The target was a DUF1934 domain-containing protein from Brevibacillus.

Target sequence: MQDVLLDLHSKQRSGGQLEEVTQRYHSKAVAKPSGWFFSYHESIGDVGEVRTVLKISDAEVTILRQGSLEMKQRFQSGVSTESIYHSPFGRFRMKVHTRRMQVTKEGNRPTAVDISYQLWLNDAYVGEVDLAFQLDWR

Starting minibinder sequence: MSEELKRKVDEIISEYKRLREEGKLTSEDAIEILKRFAEVYRRYGTNKELREDVLAFYFMALASKGRAFGIVRALVEMIEKWLEEE

This is the structural model for those sequences.
Amino acid sequence: MQDVLLDLHSKQRSGGQLEEVTQRYHSKAVAKPSGWFFSYHESIGDVGEVRTVLKISDAEVTILRQGSLEMKQRFQSGVSTESIYHSPFGRFRMKVHTRRMQVTKEGNRPTAVDISYQLWLNDAYVGEVDLAFQLDWR
Amino acid sequence: MSEELKRKVDEIISEYKRLREEGKLTSEDAIEILKRFAEVYRRYGTNKELREDVLAFYFMALASKGRAFGIVRALVEMIEKWLEEE
Repeated sequence: MQDVLLDLHSKQRSGGQLEEVTQRYHSKAVAKPSGWFFSYHESIGDVGEVRTVLKISDAEVTILRQGSLEMKQRFQSGVSTESIYHSPFGRFRMKVHTRRMQVTKEGNRPTAVDISYQLWLNDAYVGEVDLAFQLDWR
Repeated sequence: MSEELKRKVDEIISEYKRLREEGKLTSEDAIEILKRFAEVYRRYGTNKELREDVLAFYFMALASKGRAFGIVRALVEMIEKWLEEE
């Protein structure tokens, strides 16, 4: 396993309002036949501690959270995906339509992921999100 | 929906709309509003599905690291439709 700094810049637009968040994580990276896996830890407010895996392949990016919150978000350009996630209070449906997903590589290693998507929660439209991951290989 | 639940929900909606209209709604305010809805529906709500939806919106905002404006707007719209059905 290799140490990789993971910078995440996310933007959300809803009704003319913009929210931005920047986070930095110390991840462990592993290459497998199916793609690269980046594992890191998150603290999420009242939810608690979560272990997160970012999986990157040429056609698909997945964010998997496990622990105090269990959820899976799958992104593939031009594709709508639905997932059910579980919280301490019940389960509910999240729909994602990926407008664009792009993986940037140096050699065989991903160095950036850019995702634009639309989000629905239990059929209610939430807004549009841009995610930008930067992977700093040491 | 009980009269206590309706009164408390109307108070929260009014506060949200006031902050939004005044241009003073922060992401922290949006998260607090979602939390207040979750607490009110947990305590006074009898409709299980609506109670779970309210909690789901709150957890999504937490999982989004405070990106909450779209989430709180969507929840208020959903609640207003439920109130109209009564």

All structures and effects described here were computed, and none was measured by experiment.

The first trial scored Asp53→Pro + Ala68→Val + Phe69→Ala + Ala74→Tyr against the starting binder, the initial baseline, and predicted binding was far worse. Originally, binder Asp53 hydrogen-bonded to target Asn122, while the backbones of Ala68 and Phe69 bonded to target Glu19. Phe69 also rested against target Gln17 and Glu19, and Ala74 grazed target Ala124 and Tyr125. The variant could not be placed reliably on the target. Proline may have disturbed the third helix, but no single replacement could be blamed.

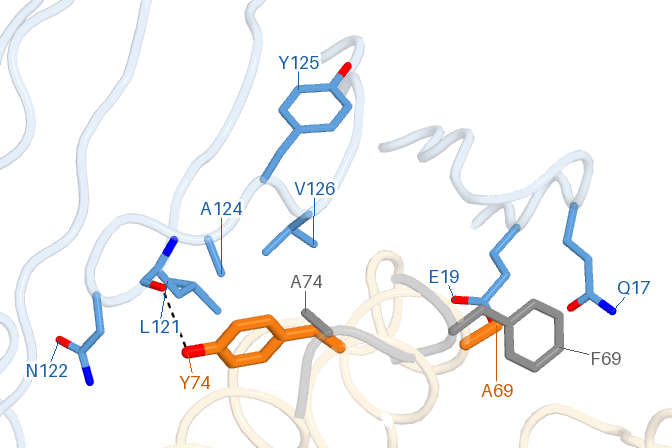
Phe69→Ala + Ala74→Tyr near target Gln17, Glu19, Ala124 and Tyr125, with old side chains gray, new ones orange and target residues blue. Each close-up shows one of several predicted models, with close polar atoms joined by dashes; the discussion ignores those that don't recur across predictions.

Ser27→Gln, in the second helix, left the binder's modelled hold on the target about as it was. Serine and glutamine both hydrogen-bonded to target Glu19, suggesting that this position could accommodate polar side chains of different lengths. The starting design remained the baseline.

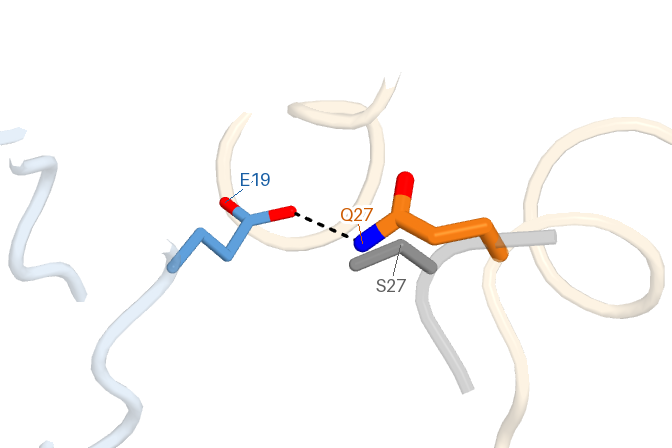
Ser27→Gln beside target Glu19.

Leu55→Ile was assessed next, and its predicted binding was on par with the baseline. Either side chain leaned from the third helix against target Phe89. Moving the branch point preserved size and hydrophobicity, which apparently satisfied the aromatic ring equally well. The replacement was not kept.

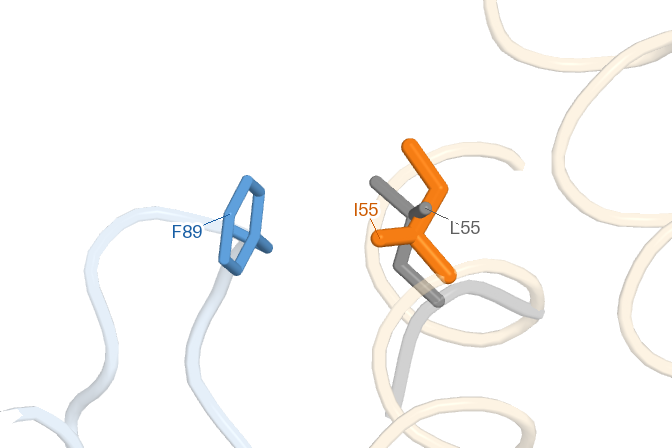
Leu55→Ile beside target Phe89.

When Ala68→Ser was set against the baseline, its computed binding was superior. Alanine, in the fourth helix, had bonded to target Glu19 through its backbone alone. Serine kept that bond and added a side-chain hydrogen bond to the same residue, a plausible source of the gain because a hydroxyl pairs well with a carboxylate. Neighbouring binder Arg67 also shifted from target Ser10, Gln12 and Glu19 toward Tyr117, Leu119 and Val129. This variant became the baseline.

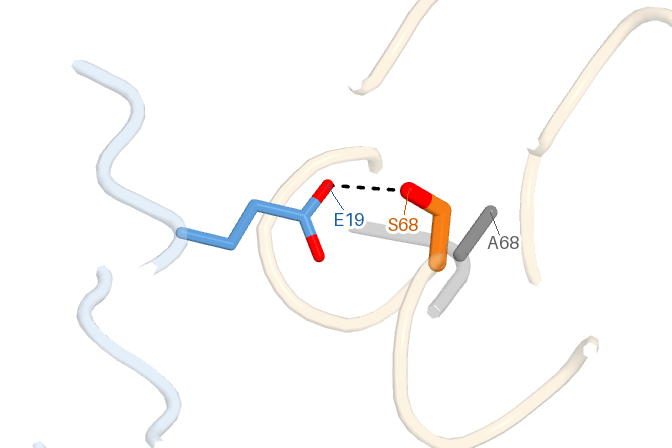
Ala68→Ser beside target Glu19.

Under Phe57→Ala, predicted affinity went down. The phenylalanine ring had reached from the third helix to cover target Leu121 and Ala124, whereas alanine only brushed Leu121. A methyl group was probably too small to bury this hydrophobic patch, and new contacts from binder Phe59 to target Ser87 and Pro88 did not make up the difference. Phe57 stayed.

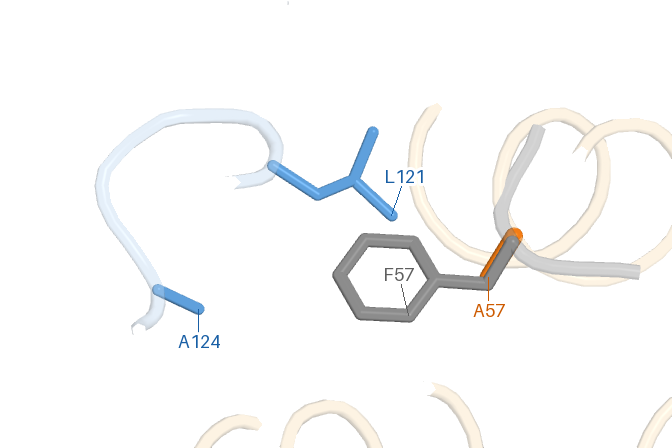
Phe57→Ala with target Leu121 and Ala124.

The Arg20→Gly variant was modelled to bind less tightly than the baseline and was dropped. Arg20, in the binder's first helix, had only skimmed target Gln17, and glycine made no lasting contact, so direct interactions explained little. Glycine may have loosened the helix. Farther away, binder Ala63 lost its backbone hydrogen bond to target Arg65, and binder Arg67 changed partners again.

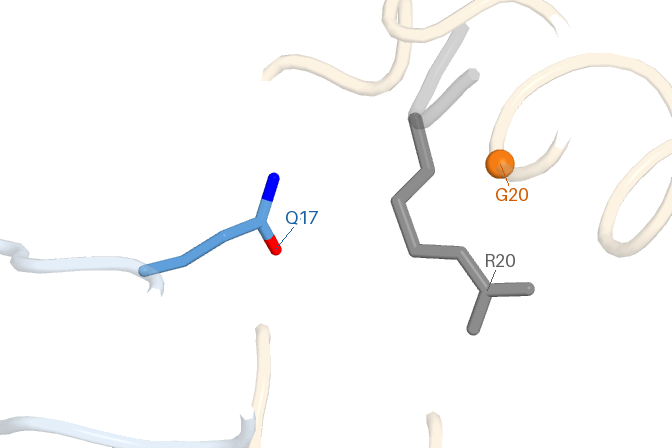
Arg20→Gly near target Gln17.

Asp53→Glu was scored against the baseline, and its predicted binding was judged equivalent. The longer acid preserved the hydrogen bond from the third helix to target Asn122. Binder Tyr58 and Phe59 picked up contacts with target Asp46, and binder Met78 with target Ala124, without evident benefit. The baseline was unchanged.

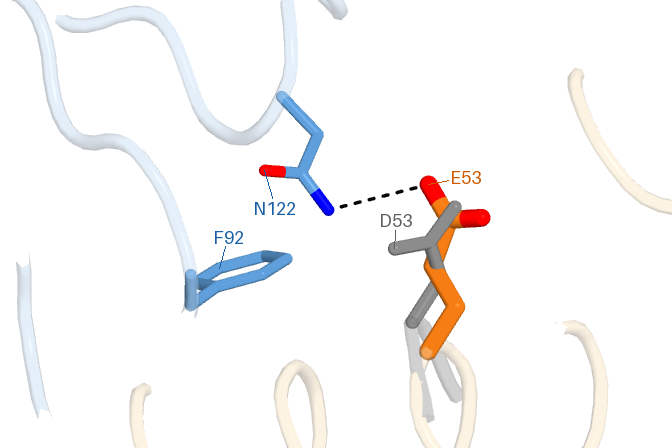
Asp53→Glu with target Phe92 and Asn122.

Arg42→Lys + Asp53→Thr + Ala63→Ser + Ile71→Val made the binder's predicted hold tighter. In the third helix, Ser63 retained alanine's backbone hydrogen bond to target Arg65, while adding a hydrogen bond to target Tyr85 and packing against Val47. The other positions gave up contact. Lys42 lost arginine's faint touch on target Phe89, Thr53 merely grazed target Asn122, and Val71 only brushed target Leu121 and Val126, where isoleucine had packed against Val126.

The small hydroxyl at binder position 63 offered an attractive explanation, but it was not tested alone, and binder Glu52, Phe57 and Phe59 also gained contacts. All four replacements entered the baseline together.

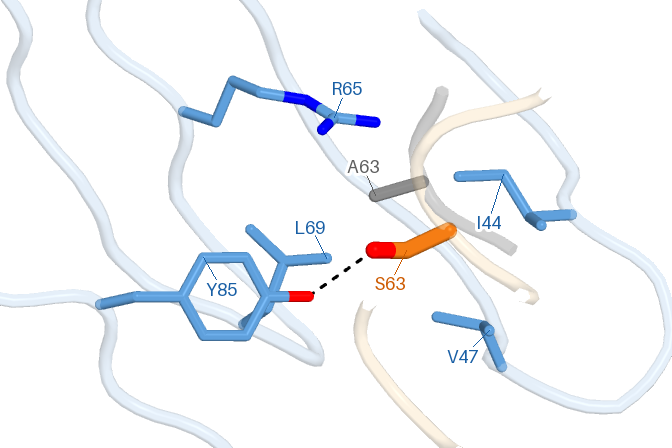
Ala63→Ser among target Ile44, Val47, Arg65, Leu69 and Tyr85.

For Ser63→Glu, computed binding was weaker than that of the new baseline. Glutamate still hydrogen-bonded to target Tyr85, formed a salt bridge with target Arg65, and lay against Ile44, Leu69 and Tyr85. However, binder Ser64 lost its hydrogen bond to that arginine, and binder Lys65 left target Val21. Fitting a larger, charged group into partly hydrophobic surroundings may have cost more than the salt bridge returned. Serine was retained.

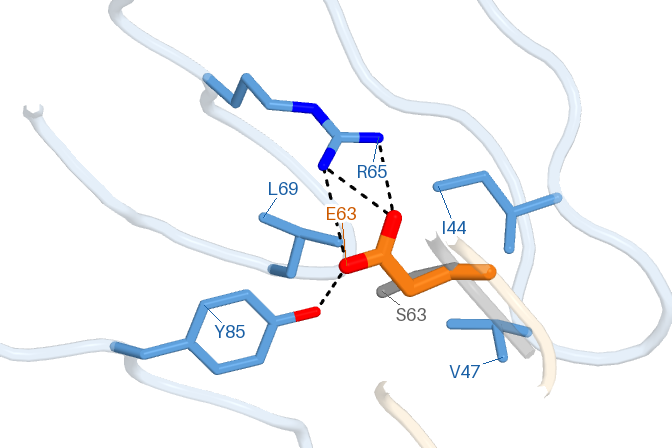
Ser63→Glu among target Ile44, Val47, Arg65, Leu69 and Tyr85.

Set against the baseline, Leu62→Met was practically indistinguishable in predicted binding. By this stage the leucine, in the third helix, lay only at the fringe of target Ile44, Asp46 and Val47, and methionine found no steady partner. There seemed to be little to lose at this position, and leucine stayed.

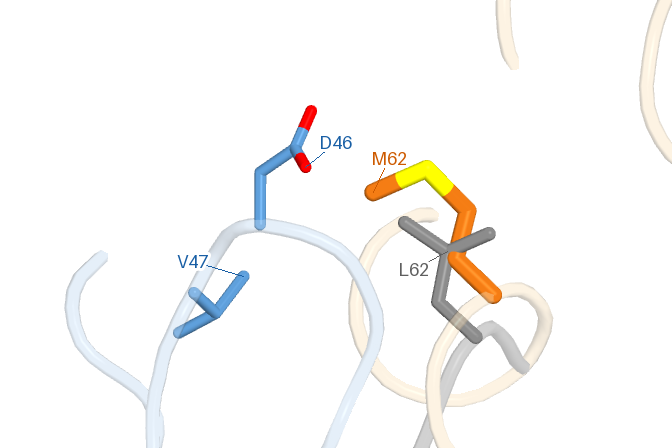
Leu62→Met near target Asp46 and Val47.

With Arg67→Gln, modelled affinity went up. From the loop before the fourth helix, arginine had hydrogen-bonded to target Ser10 and Tyr117 and packed against Gln12 and Val129. Glutamine kept only the packing against target Gln12, while binder Arg73 gained contact with target Gly15. The contacts did not readily explain the improvement. One possibility was that a shorter, neutral side chain cost less to immobilize and strip of water. Gln67 joined the baseline.

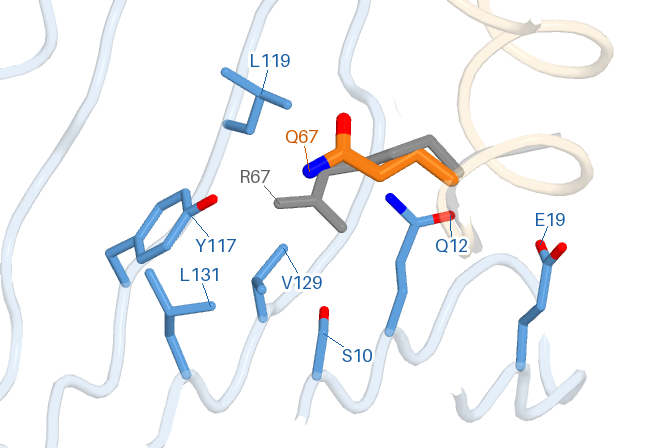
Arg67→Gln with target Ser10, Gln12, Tyr117 and Val129.

The Phe69→Ile variant was predicted to bind about as tightly as the baseline. Isoleucine lost the ring's contact with target Leu18 but still lay against Gln17 and Glu19, keeping the backbone hydrogen bond to Glu19. An aromatic ring thus appeared dispensable at this fourth-helix position when another sizeable hydrophobic group covered the target strand. The replacement was not carried forward.

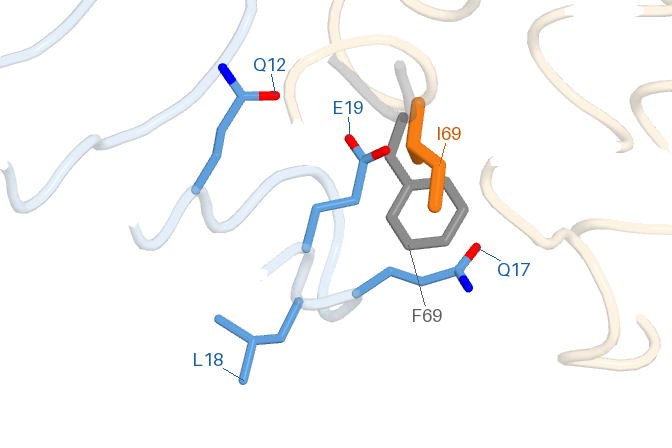
Phe69→Ile with target Gln12, Gln17, Leu18 and Glu19.

Phe59→Tyr + Ser63→Ala + Lys65→Glu + Phe69→Ile was scored next, and its computed binding was far worse than the baseline's. Binder Phe59, in the third helix, had nestled among target Val47, Ser68, Leu69, Tyr85, Ser87, Pro88 and Phe89, of which tyrosine kept only Val47 and Phe89. Ala63 rested against target Ile44, without serine's bonds to target Arg65 and Tyr85. In the binder's loop, Lys65 had lain along target Val21 and Gln23, whereas glutamate scarcely reached Gln12 and Val21. Ile69 behaved as before.

Binder Ser64 and Gly70 also lost hydrogen bonds to the target. Since Phe69→Ile alone had been neutral, suspicion fell on the other replacements or their combination. Tyrosine's hydroxyl, for example, might have fitted the pocket poorly. The set was discarded.

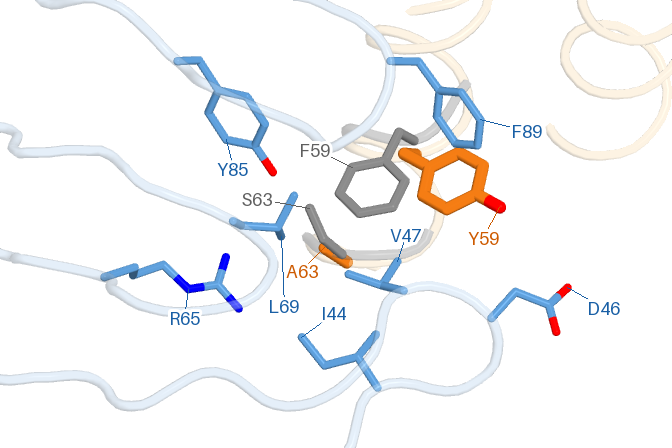
Phe59→Tyr + Ser63→Ala among target Ile44, Val47, Arg65, Leu69, Tyr85 and Phe89.

Phe37→Leu + Ser63→Ala + Lys65→Gly + Gln67→Ala left the predicted hold far looser. Binder position 37, in the second helix, had no stable target contact with either side chain. Ala63 kept the backbone bond to target Arg65 and met target Leu69, but could not hydrogen-bond to Tyr85. Gly65 and Ala67 made only glancing contacts where their predecessors had packed against target Val21, Gln23 and Gln12. Trimming these side chains probably weakened the fit around the loop, although an effect of Leu37 on the binder's fold could not be excluded. None was kept.

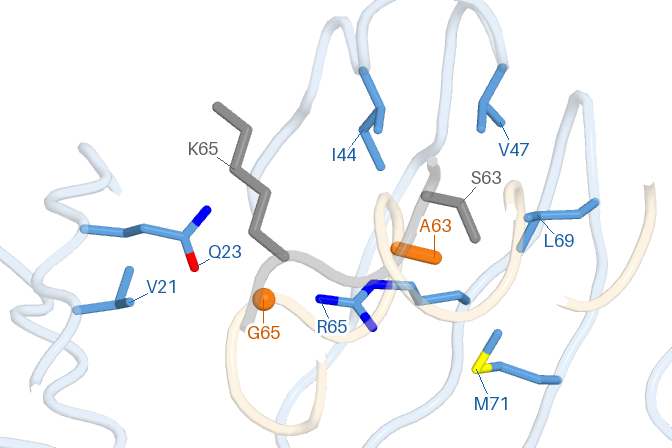
Ser63→Ala + Lys65→Gly with target Val21, Gln23, Val47, Arg65 and Leu69.

Phe57→Ala was assessed again, now on the updated baseline, and its predicted binding was weaker. Here the ring had covered target Phe92 and Leu121, while alanine hardly reached Phe92. A loss in both backgrounds strengthened the inference that this patch needed hydrophobic bulk, and phenylalanine again stayed.

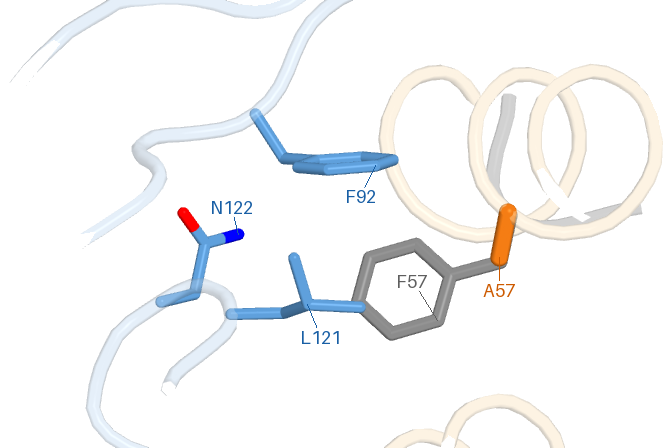
Phe57→Ala with target Phe92, Leu121 and Asn122.

Compared with the baseline, Met60→Phe showed no clear difference in computed binding. Methionine, in the third helix, sat against target Tyr85, Phe92 and Leu121. Phenylalanine kept those partners and also reached target Met94, but binder Ser64 lost its hydrogen bond to target Arg65. The patch seemed to accept either large hydrophobic side chain, with gain and loss perhaps cancelling. Methionine was retained.

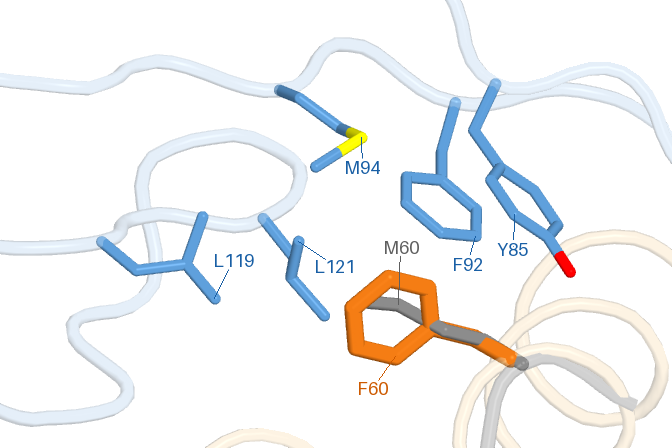
Met60→Phe among target Tyr85, Phe92, Met94 and Leu121.

Under Arg73→Phe, predicted affinity held roughly steady. Both side chains extended from the fourth helix to rest against Gly15 in a target loop, suggesting that this contact did not depend on a positive charge. Binder Leu25 gained contact with target Gln17, while binder Ala74 lost contact with target Ala124. The baseline stood.

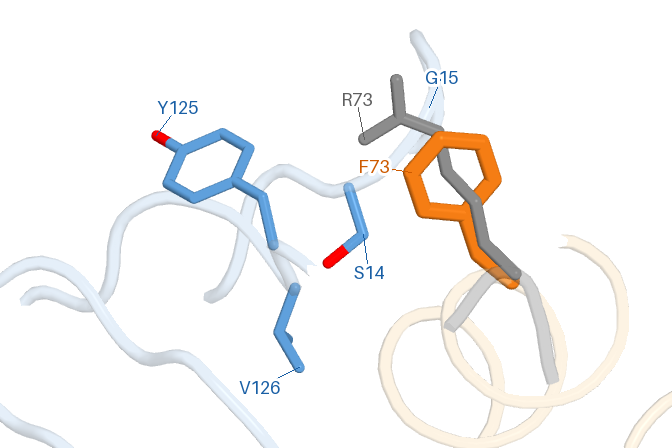
Arg73→Phe near target Ser14, Gly15, Tyr125 and Val126.

The best design overall carried Arg42→Lys + Asp53→Thr + Ala63→Ser + Arg67→Gln + Ala68→Ser + Ile71→Val. It was predicted to bind far better than the starting design, and its interface was modelled with confidence.

Final sequence: MSEELKRKVDEIISEYKRLREEGKLTSEDAIEILKRFAEVYKRYGTNKELRETVLAFYFMALSSKGQSFGVVRALVEMIEKWLEEE

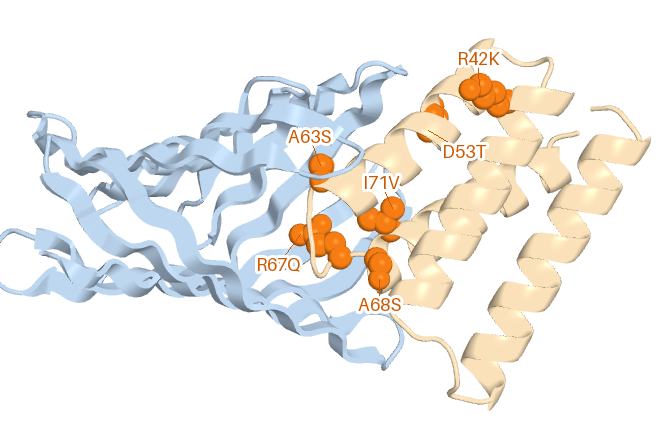
The whole final complex, with the target pale blue, the binder pale orange and the side chains that differ from the start as orange spheres.

The predictions favored a binder whose third helix presented a hydrophobic face: Leu55, Ala56, Phe57, Phe59 and Met60 against the target surface around Val47, Tyr85, Phe89, Phe92 and Leu121. Bulk at binder position 57 had the most direct support, while positions 55 and 60 tolerated similar hydrophobic residues. At position 63, a small serine that could bond to target Tyr85 was preferred over glutamate, though its advantage over alanine was seen only alongside other replacements.

Along the binder's loop and fourth helix, the predictions favored Gln67 over arginine beside target Gln12, and a Ser68 hydroxyl to supplement the backbone bonds to target Glu19. Phenylalanine or isoleucine served at binder position 69. The best design also kept binder Ser64 bonded to target Arg65, binder Gly70 bonded to target Gln12, and binder Lys65 against target Val21 and Gln23.

The binder replacements to avoid, on these predictions, were alanine at 57, glutamate at 63 and glycine at 20, along with the combinations that altered Ser63 and Lys65 together or put proline at 53 while remodelling the fourth helix. Extra contacts, even a salt bridge, did not by themselves ensure better predicted binding.